A helical minibinder against the sporulation inhibitor SirA

The site on SirA, the sporulation inhibitor of replication from Bacillaceae, poses a problem of mixed chemistry. Aromatic side chains (Phe13, Phe17, Tyr50) share the surface with acids (Glu10, Glu12), bases (Arg20, Lys23, Lys46, Arg99) and histidines (His16, His43). A partner has to cover the nonpolar parts while compensating any polar group that it shields from water. The candidate here is an 81-residue minibinder that meets the site chiefly through its third and fourth helices.

Target sequence: MRHYTVYLIEEEFANHFFGREVKLFQLFQEFMRTSPEQPEFIHLKKQITYITRQIPKDYIDDMISSSLNGRYNYAYSQNRHHIESESMQGGAILETGDRSVTVTSEGSFDMEVIFFEVLRKADSCFLAMDFEEKRHGWLKPIKERKFV

Starting binder sequence: NKEKEKQLKKLLKRAFKLIKKQSNATDKDIKDAKKFLKSFERKFKKGEITKEDVIGFFKLLNKFLPPDEVDAIFNELFFIL

Computed backbone of the complex, before any changes:
């Protein structure tokens, strides 16, 4: 089972860290490893708040439902977007939070890509992070970002 | 907090000095930077710093300084804010 946290990065910081995204990954990873009782938590939370935008929940939820309705056995319940596919032998769940989107998936890697394709249409500044496998990437391709 | 005000003043003075050294900084750029940094310090003392103010500072640094210098200044700023 794969787990992604997707942040919406402020455009000025996205431009600054382009090609150096490992620095953002390390910051978010440190935050995820820091409990609220530790003194550094407040500073890390503040940094993340300055670097990220709040998720425009209604806009994102509407884009997902309108894009996926009638496909991949799509269903929305309890603030979660569900997809599954027998042909891909997999499923995925997306949930919008206040400052991040969470995606969990299993089976074919194409399952999470279905959600990522919708998110990248909504905004070019989504940065996905897999803290377990230590992977990260912009949902919008690098070439398209450079030409905009 | 007077210690954080002192730390910020020192950081802003360092940032201004670095901008003044840049060959691409015109006299107008230096004047605008000084005005911005004075306003930023004033807002900090009043507890009125907004996200837009922080982004504005970030833009100012990126206009003149290489990315590693911007990172160093901004890391220090976050410990002050």
């Amino acid at each position: 089972m794969r787990h992604y946290t997707v942040y919406l990065i402020e455009e000025e910081f996205a431009n600054h860290f382009f090609g150096r995204e490992v620095k953002l990954f390390q910051l978010f990873q440190e935050f995820m490893r820091t409990s609220p009782e530790q003194p550094e938590f407040i500073h890390l939370k503040k940094q993340i708040t300055y670097i990220t935008r709040q998720i425009p929940k209604d806009y994102i939820d509407d884009m997902i439902s309108s894009s996926l309705n009638g496909r991949y056995n799509y269903a929305y319940s309890q603030n979660r977007h569900h997809i599954e596919s027998e042909s891909m032998q997999g499923g995925a769940i997306l949930e919008t939070g206040d400052r991040s989107v969470t995606v969990t998936s299993e089976g074919s890697f194409d399952m999470e890509v279905i959600f990522f394709e919708v998110l990248r249409k909504a905004d070019s500044c989504f940065l996905a992070m897999d803290f377990e496998e230590k992977r990260h990437g912009w949902l919008k391709p690098i070439k398209e970002r450079k030409f905009v | 907090n007077k210690e954080k005000e002192k730390q910020l003043k020192k950081l802003l003075k360092r940032a201004f000095k670095l901008i003044k050294k840049q060959s691409n900084a015109t006299d107008k750029d230096i004047k605008d930077a000084k005005k911005f940094l004075k306003s930023f310090e004033r807002k900090f003392k009043k507890g009125e710093i907004t996200k837009e103010d922080v982004i504005g500072f970030f833009k100012l640094l990126n206009k003149f300084l290489p990315p590693d210098e911007v990172d160093a200044i901004f890391n220090e700023l976050f410990f002050i804010l």

All structures and effects described here come from a structural model and are plausible predictions that no experiment has verified. Each step makes one substitution in the binder and is compared with the running best, which at first is the starting design.

1. In helix 3, p.Lys51Met ranks far worse than the starting design. The lysine forms a salt bridge with the target's Glu10, donates hydrogen bonds to the backbone of Thr49 and Thr52, and lies against Glu10 and Tyr50. Methionine has similar reach but no charge or donor, and keeps only the Tyr50 contact. The polar network apparently outweighs both the lysine's proximity to the like-charged target Arg99 and a new hydrogen bond from binder Asn75 to target Gln47.

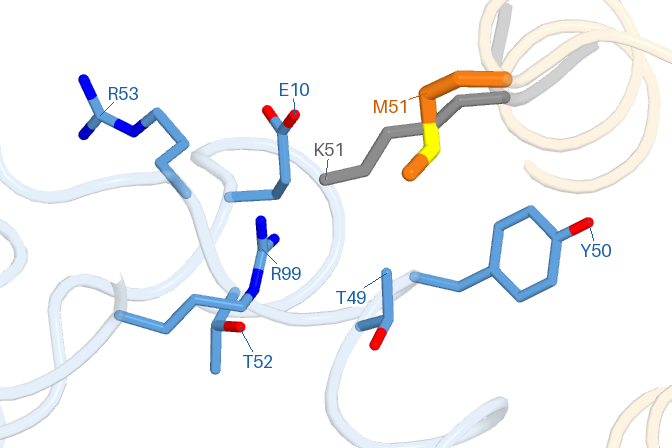
Close-up of p.Lys51Met with target Glu10, Thr49, Tyr50, Thr52, Arg53 and Arg99; in all close-ups the old side chain is gray, the new one orange and the target's residues blue. Here and below, any dashes link polar atoms that lie close in one sampled model; the text counts only contacts that most of the models share.

2. At the same position, p.Lys51Ile is predicted to weaken binding. The branched hydrocarbon also rests on target Tyr50 alone, leaving Glu10 and the backbone acceptors without their partner. Nonpolar contact seems a poor replacement for the ammonium group, although the contacts do not explain why isoleucine costs less than methionine.

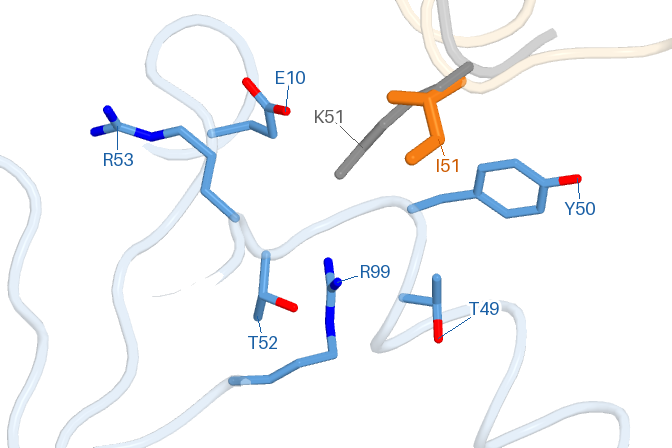
Position 51 under p.Lys51Ile, shown with target Glu10, Thr49, Tyr50, Thr52, Arg53 and Arg99.

3. At the binder's C-terminus, p.Leu81Phe leaves the ranking about where it was. Both residues touch target Tyr50 and hydrogen-bond to Lys46 through their own backbone, an interaction that needs no particular side chain. Binder Phe78 gains contact with target Lys46 and a backbone hydrogen bond to His43, to no evident benefit. Leucine stays.

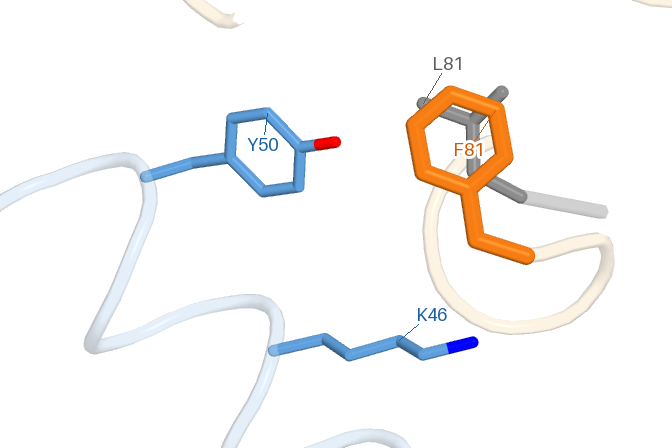
The substitution p.Leu81Phe beside target Lys46 and Tyr50.

4. With p.Asp71Phe, in helix 4, the binder is far less likely to bind, by the model. Aspartate forms salt bridges with the target's Arg20 and Lys23 and a hydrogen bond with His16. A bulky, uncharged ring can reproduce none of these, and the model no longer settles on a reliable complex. Lost charge and added size could both contribute.

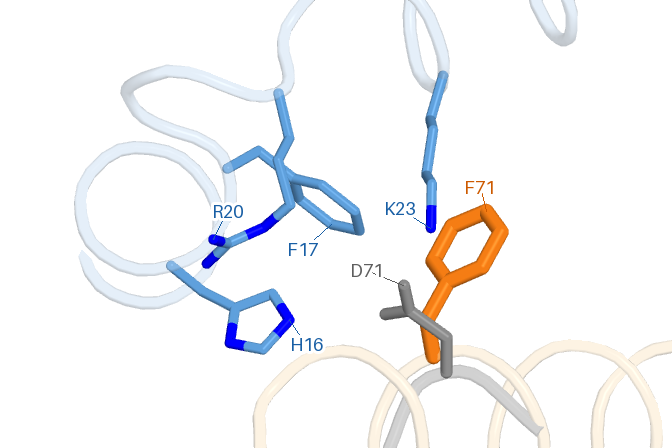
Close-up of p.Asp71Phe with target His16, Phe17, Arg20 and Lys23.

5. One turn further along helix 4, p.Phe74Tyr makes no appreciable difference to predicted affinity. Either ring sits against target Phe13, and the added hydroxyl finds no partner on the target. The position appears to accept the polar group without profiting from it, so phenylalanine is retained.

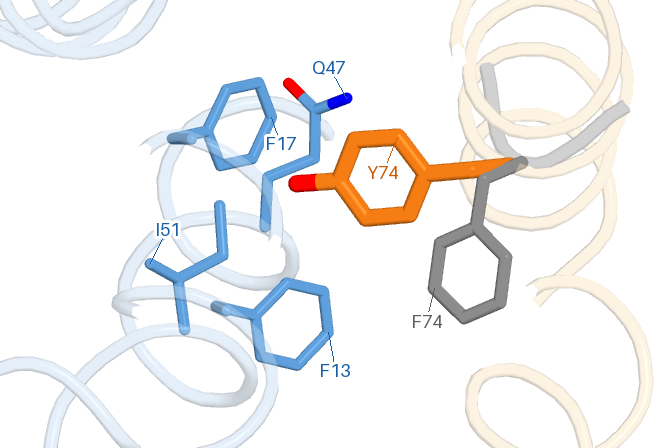
The substitution p.Phe74Tyr among target Phe13, Phe17, Gln47 and Ile51.

6. Predicted affinity falls with p.Val70Asn, also in helix 4. Valine offers a nonpolar surface to target His16, whereas asparagine, polar and less suited to a helix, holds no lasting contact with SirA. Binder Asp68 also loses its salt bridge to target Lys23. New interactions elsewhere (binder Lys4, Ile55 and Phe78 with target His43, Phe13 and Ile51, respectively) do not make up the difference.

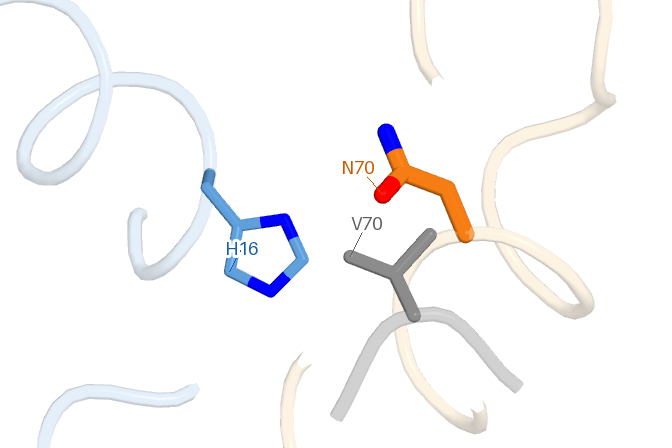
Close-up of p.Val70Asn and target His16.

7. Near the end of helix 4, p.Phe79Tyr ranks better and becomes the running best. Phenylalanine only grazes target His43, while tyrosine lies properly against it. No new hydrogen bond appears, so the gain probably comes from fuller contact between the slightly longer, more polar side chain and the imidazole ring.

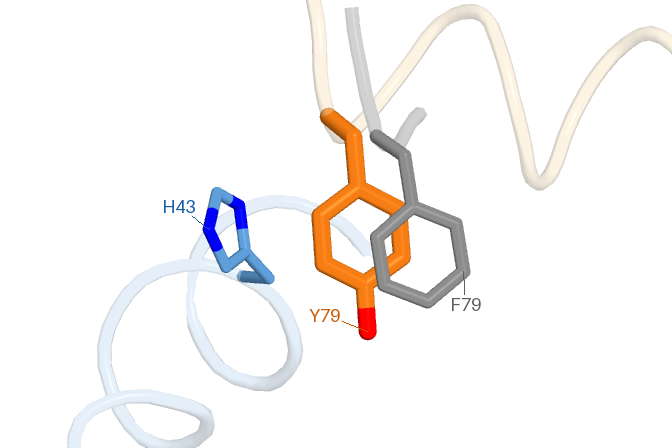
The substitution p.Phe79Tyr next to target His43.

8. In helix 3, p.Asn62Ser ranks about level with the new running best. Asparagine touches target His16 and hydrogen-bonds to it, but the shorter serine scarcely reaches it. Since the loss has no clear cost, this bond may be worth little more than the bonds to water that it replaces. Asparagine remains.

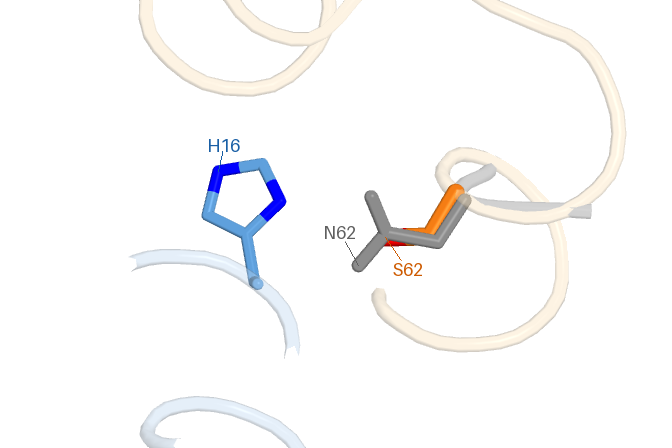
Close-up of p.Asn62Ser with target His16.

9. The substitution p.Asp71Val is predicted to weaken binding greatly. As with phenylalanine, the model finds no dependable placement for the binder. Valine is close to aspartate in size, so bulk cannot readily account for both results. The more likely common cause is removal of the carboxylate that serves the target's His16, Arg20 and Lys23.

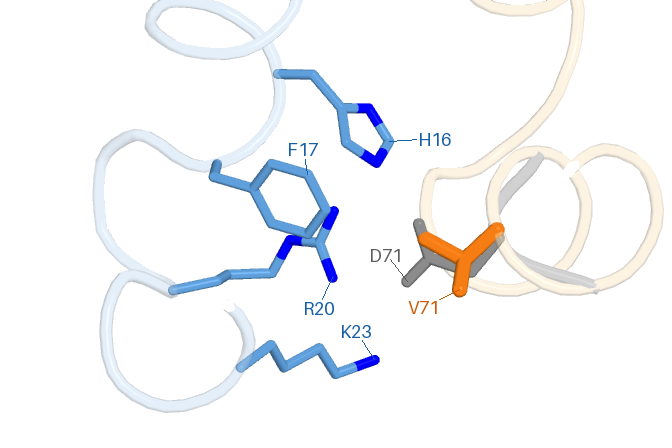
The p.Asp71Val variant laid onto the earlier design's pose, with target His16, Phe17, Arg20 and Lys23.

10. With p.Leu81Lys, predicted affinity is essentially unchanged. Lysine preserves the backbone hydrogen bond to target Lys46 and the contact with Tyr50, and adds a hydrogen bond to Tyr50; binder Phe78 also comes against target Lys46. Aliphatic, aromatic and cationic side chains thus fare alike at this terminus, perhaps because it is mobile and well solvated. Leucine is again kept.

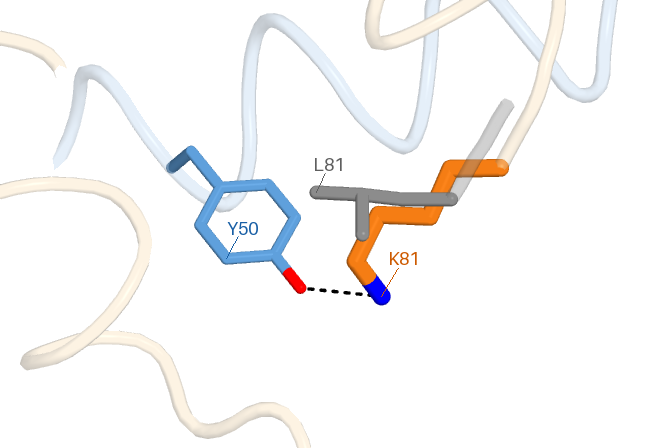
The substitution p.Leu81Lys beside target Tyr50.

11. The p.Tyr79Asp variant is predicted to bind more weakly than the running best. The short carboxylate gives up the contact with target His43 and merely brushes Gln47. Binder Phe78 picks up target Ile51, but that does not compensate. Together with step 7, this suggests that position 79 needs enough reach and surface to cover the histidine, and that polarity alone is insufficient.

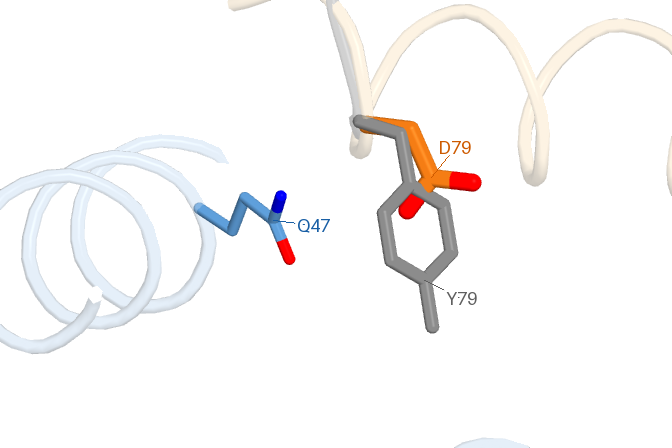
Close-up of p.Tyr79Asp with target Gln47, the old binder laid onto the new pose.

12. Back in helix 3, p.Lys51Tyr ranks worse. Tyrosine touches the target's Glu10 and Tyr50 and hydrogen-bonds to Glu10 and the Tyr50 backbone, but the salt bridge and the bonds to the Thr49 and Thr52 backbone are gone. Meanwhile binder Ile55 gains target Phe13, and binder Leu81 slips off Tyr50. A neutral donor seems unable to stand in for a cation that can donate in several directions.

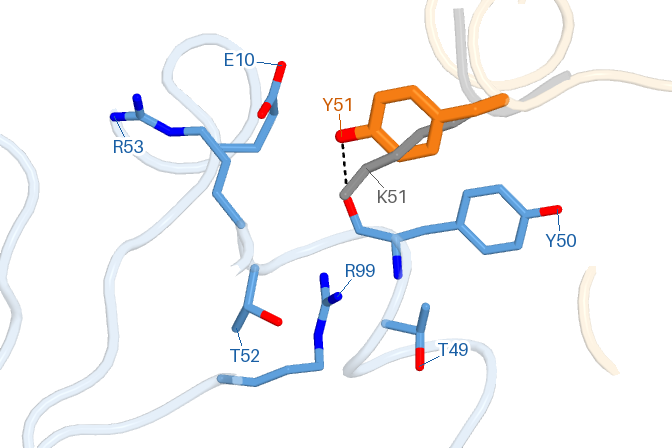
The substitution p.Lys51Tyr with target Glu10, Thr49, Tyr50, Thr52, Arg53 and Arg99.

13. In helix 4, p.Phe78Tyr is predicted to strengthen binding, and it joins Tyr79 in the running best. The ring still lies against the target's Gln47 and Tyr50, and the residue's backbone now hydrogen-bonds to His43. That bond also appeared in step 3 without benefit, so it is a doubtful explanation. A phenol may suit these partly polar neighbors better, but the contacts leave the cause open.

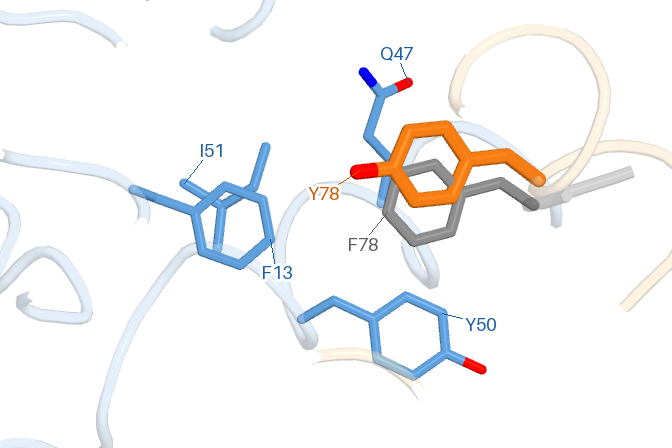
Close-up of p.Phe78Tyr among target Phe13, Gln47, Tyr50 and Ile51.

14. The helix 3 substitution p.Lys59Phe ranks far worse. In the running best, lysine lies against target Glu12, with which it formed a salt bridge in the starting design. With phenylalanine, the model yields no trustworthy binding arrangement. A rigid hydrophobic ring is plausibly a poor neighbor for a carboxylate that previously had a flexible, oppositely charged side chain beside it.

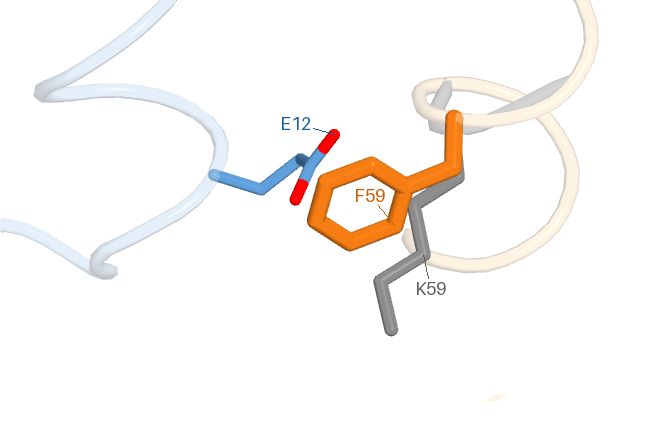
The p.Lys59Phe variant laid onto the earlier design's pose, with target Glu12.

15. By the model, p.Asn75Leu in helix 4 makes the design less likely to bind. Asparagine is only in marginal contact with target Gln47, and leucine makes no persistent contact with SirA. So small a change in contacts hardly explains the decline, though an amide may be better suited than a hydrocarbon to the surroundings of a glutamine.

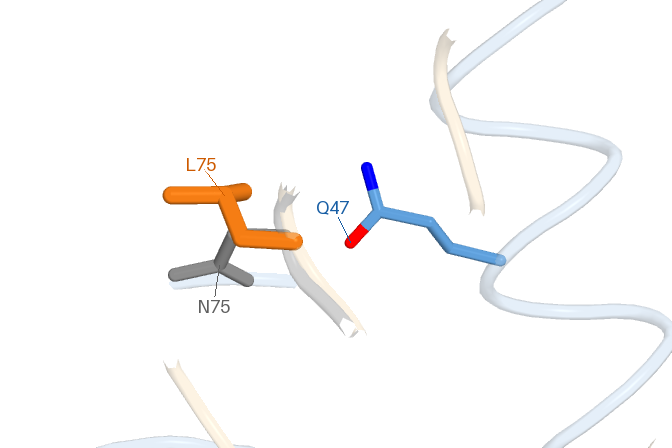
The substitution p.Asn75Leu near target Gln47.

16. Predicted affinity falls sharply with p.Val70Glu. Glutamate still lies against target His16, as valine does, so loss of contact is not the cause. It may be costly to shelter a charge here with no salt bridge, close to the binder's own Asp68 and Asp71. Both polar replacements tried at this position fare worse than the small nonpolar original.

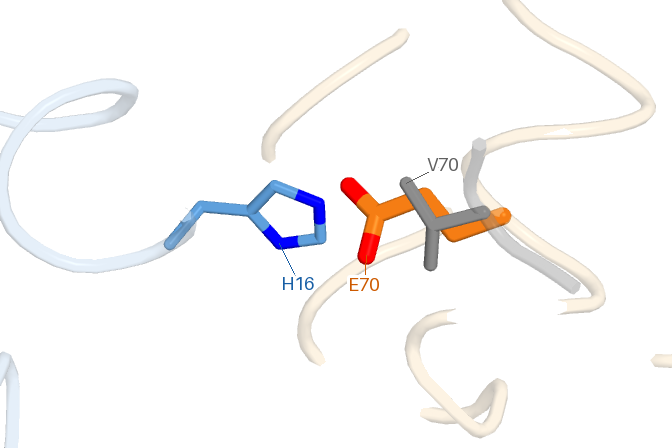
Close-up of p.Val70Glu with target His16.

17. In helix 3, p.Ile55Trp is predicted to bind much more weakly. Isoleucine fits against target Glu10 in the running best, while tryptophan, for all its extra surface, makes only glancing contact with Glu10 and Phe13. The indole is probably too large to settle into the space that the compact side chain occupies.

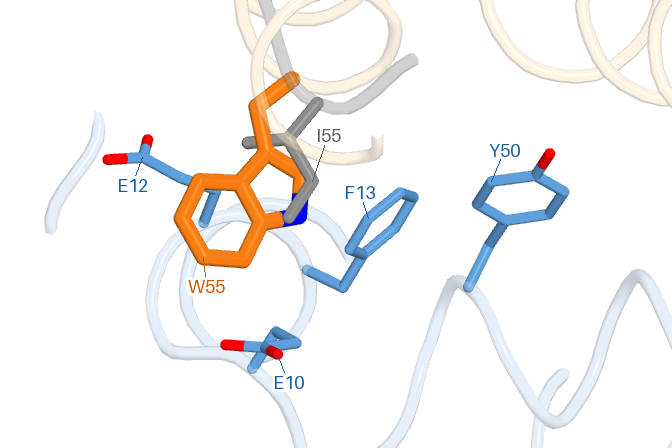
The substitution p.Ile55Trp with target Glu10, Glu12, Phe13 and Tyr50.

18. One turn along the same helix, p.Phe58His ranks better and is carried into the running best. Histidine preserves phenylalanine's contacts with the target's Glu12, Phe13 and His16 and adds a hydrogen bond to Glu12. Binder Asn62 now hydrogen-bonds to Glu12 as well. The imidazole seems to answer both demands of this spot, offering a flat face to the rings and a donor to the acid.

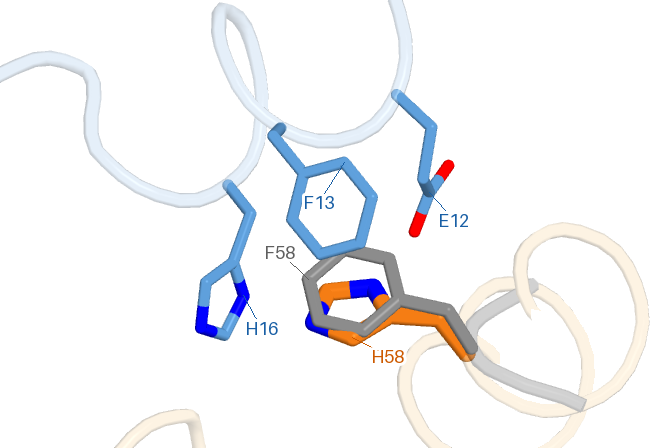
Close-up of p.Phe58His with target Glu12, Phe13 and His16.

19. Repeated on this running best, p.Lys51Met again ranks far worse. Methionine cannot supply the salt bridge to target Glu10 or the hydrogen bonds to the Thr49 and Thr52 backbone, and this time the model cannot place the binder with confidence. The gains at other positions evidently do not relieve the dependence on this lysine.

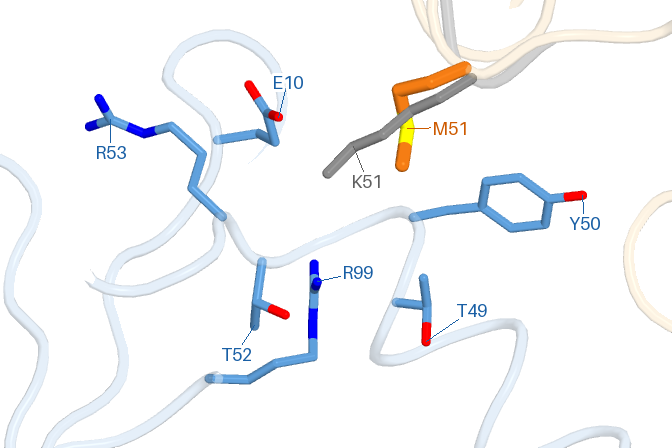
The p.Lys51Met variant laid onto the earlier design's pose, with target Glu10, Thr49, Tyr50, Thr52, Arg53 and Arg99.

The best design overall is the one from step 18, p.Phe58His+p.Phe78Tyr+p.Phe79Tyr. It ranks far better than the starting design, and its interface is predicted with confidence. The backbone hydrogen bond from binder Tyr78 to target His43 is absent from this final model.

Final binder sequence: NKEKEKQLKKLLKRAFKLIKKQSNATDKDIKDAKKFLKSFERKFKKGEITKEDVIGFHKLLNKFLPPDEVDAIFNELYYIL

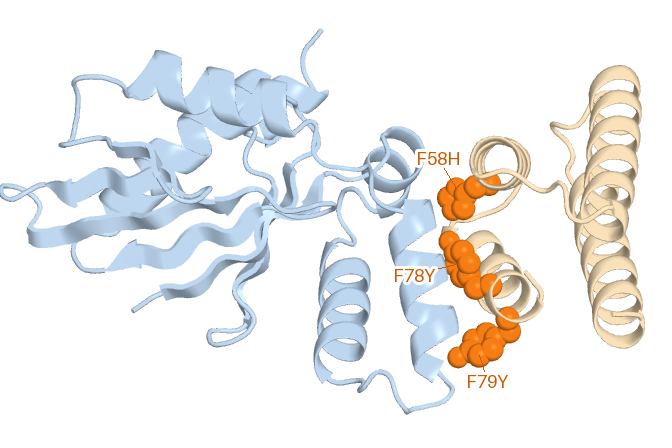
The whole final complex, with the target pale blue, the binder pale orange and the side chains that differ from the start as orange spheres.

The predictions favor a binder with complementary charges in place. Binder Lys51 pairs with target Glu10 and the Thr49 and Thr52 backbone, and binder Asp71 engages target His16, Arg20 and Lys23, with binder Asp68 also meeting Lys23. Every uncharged replacement tried at 51 or 71 ranks worse. Lysine is likewise preferred to phenylalanine at binder position 59, beside target Glu12.

Around these anchors, the model favors compact nonpolar side chains at binder positions 55 and 70, against the target's acids and His16 respectively, while binder Val54, never varied, rests on target Tyr50. Where a binder ring meets partly polar surface, a polar aromatic is preferred: histidine at 58 for target Glu12, tyrosine at 78 for Gln47 and Tyr50, and tyrosine at 79 for His43. This preference is local, since a hydroxyl at binder position 74, against target Phe13, brings no gain. Positions 62 and 81 tolerate the alternatives tried.

On the binder, the predictions argue against removing the anchoring charges, placing bulky rings at 55 or 59, or using a polar side chain at 70, leucine at 75 or a short acid at 79.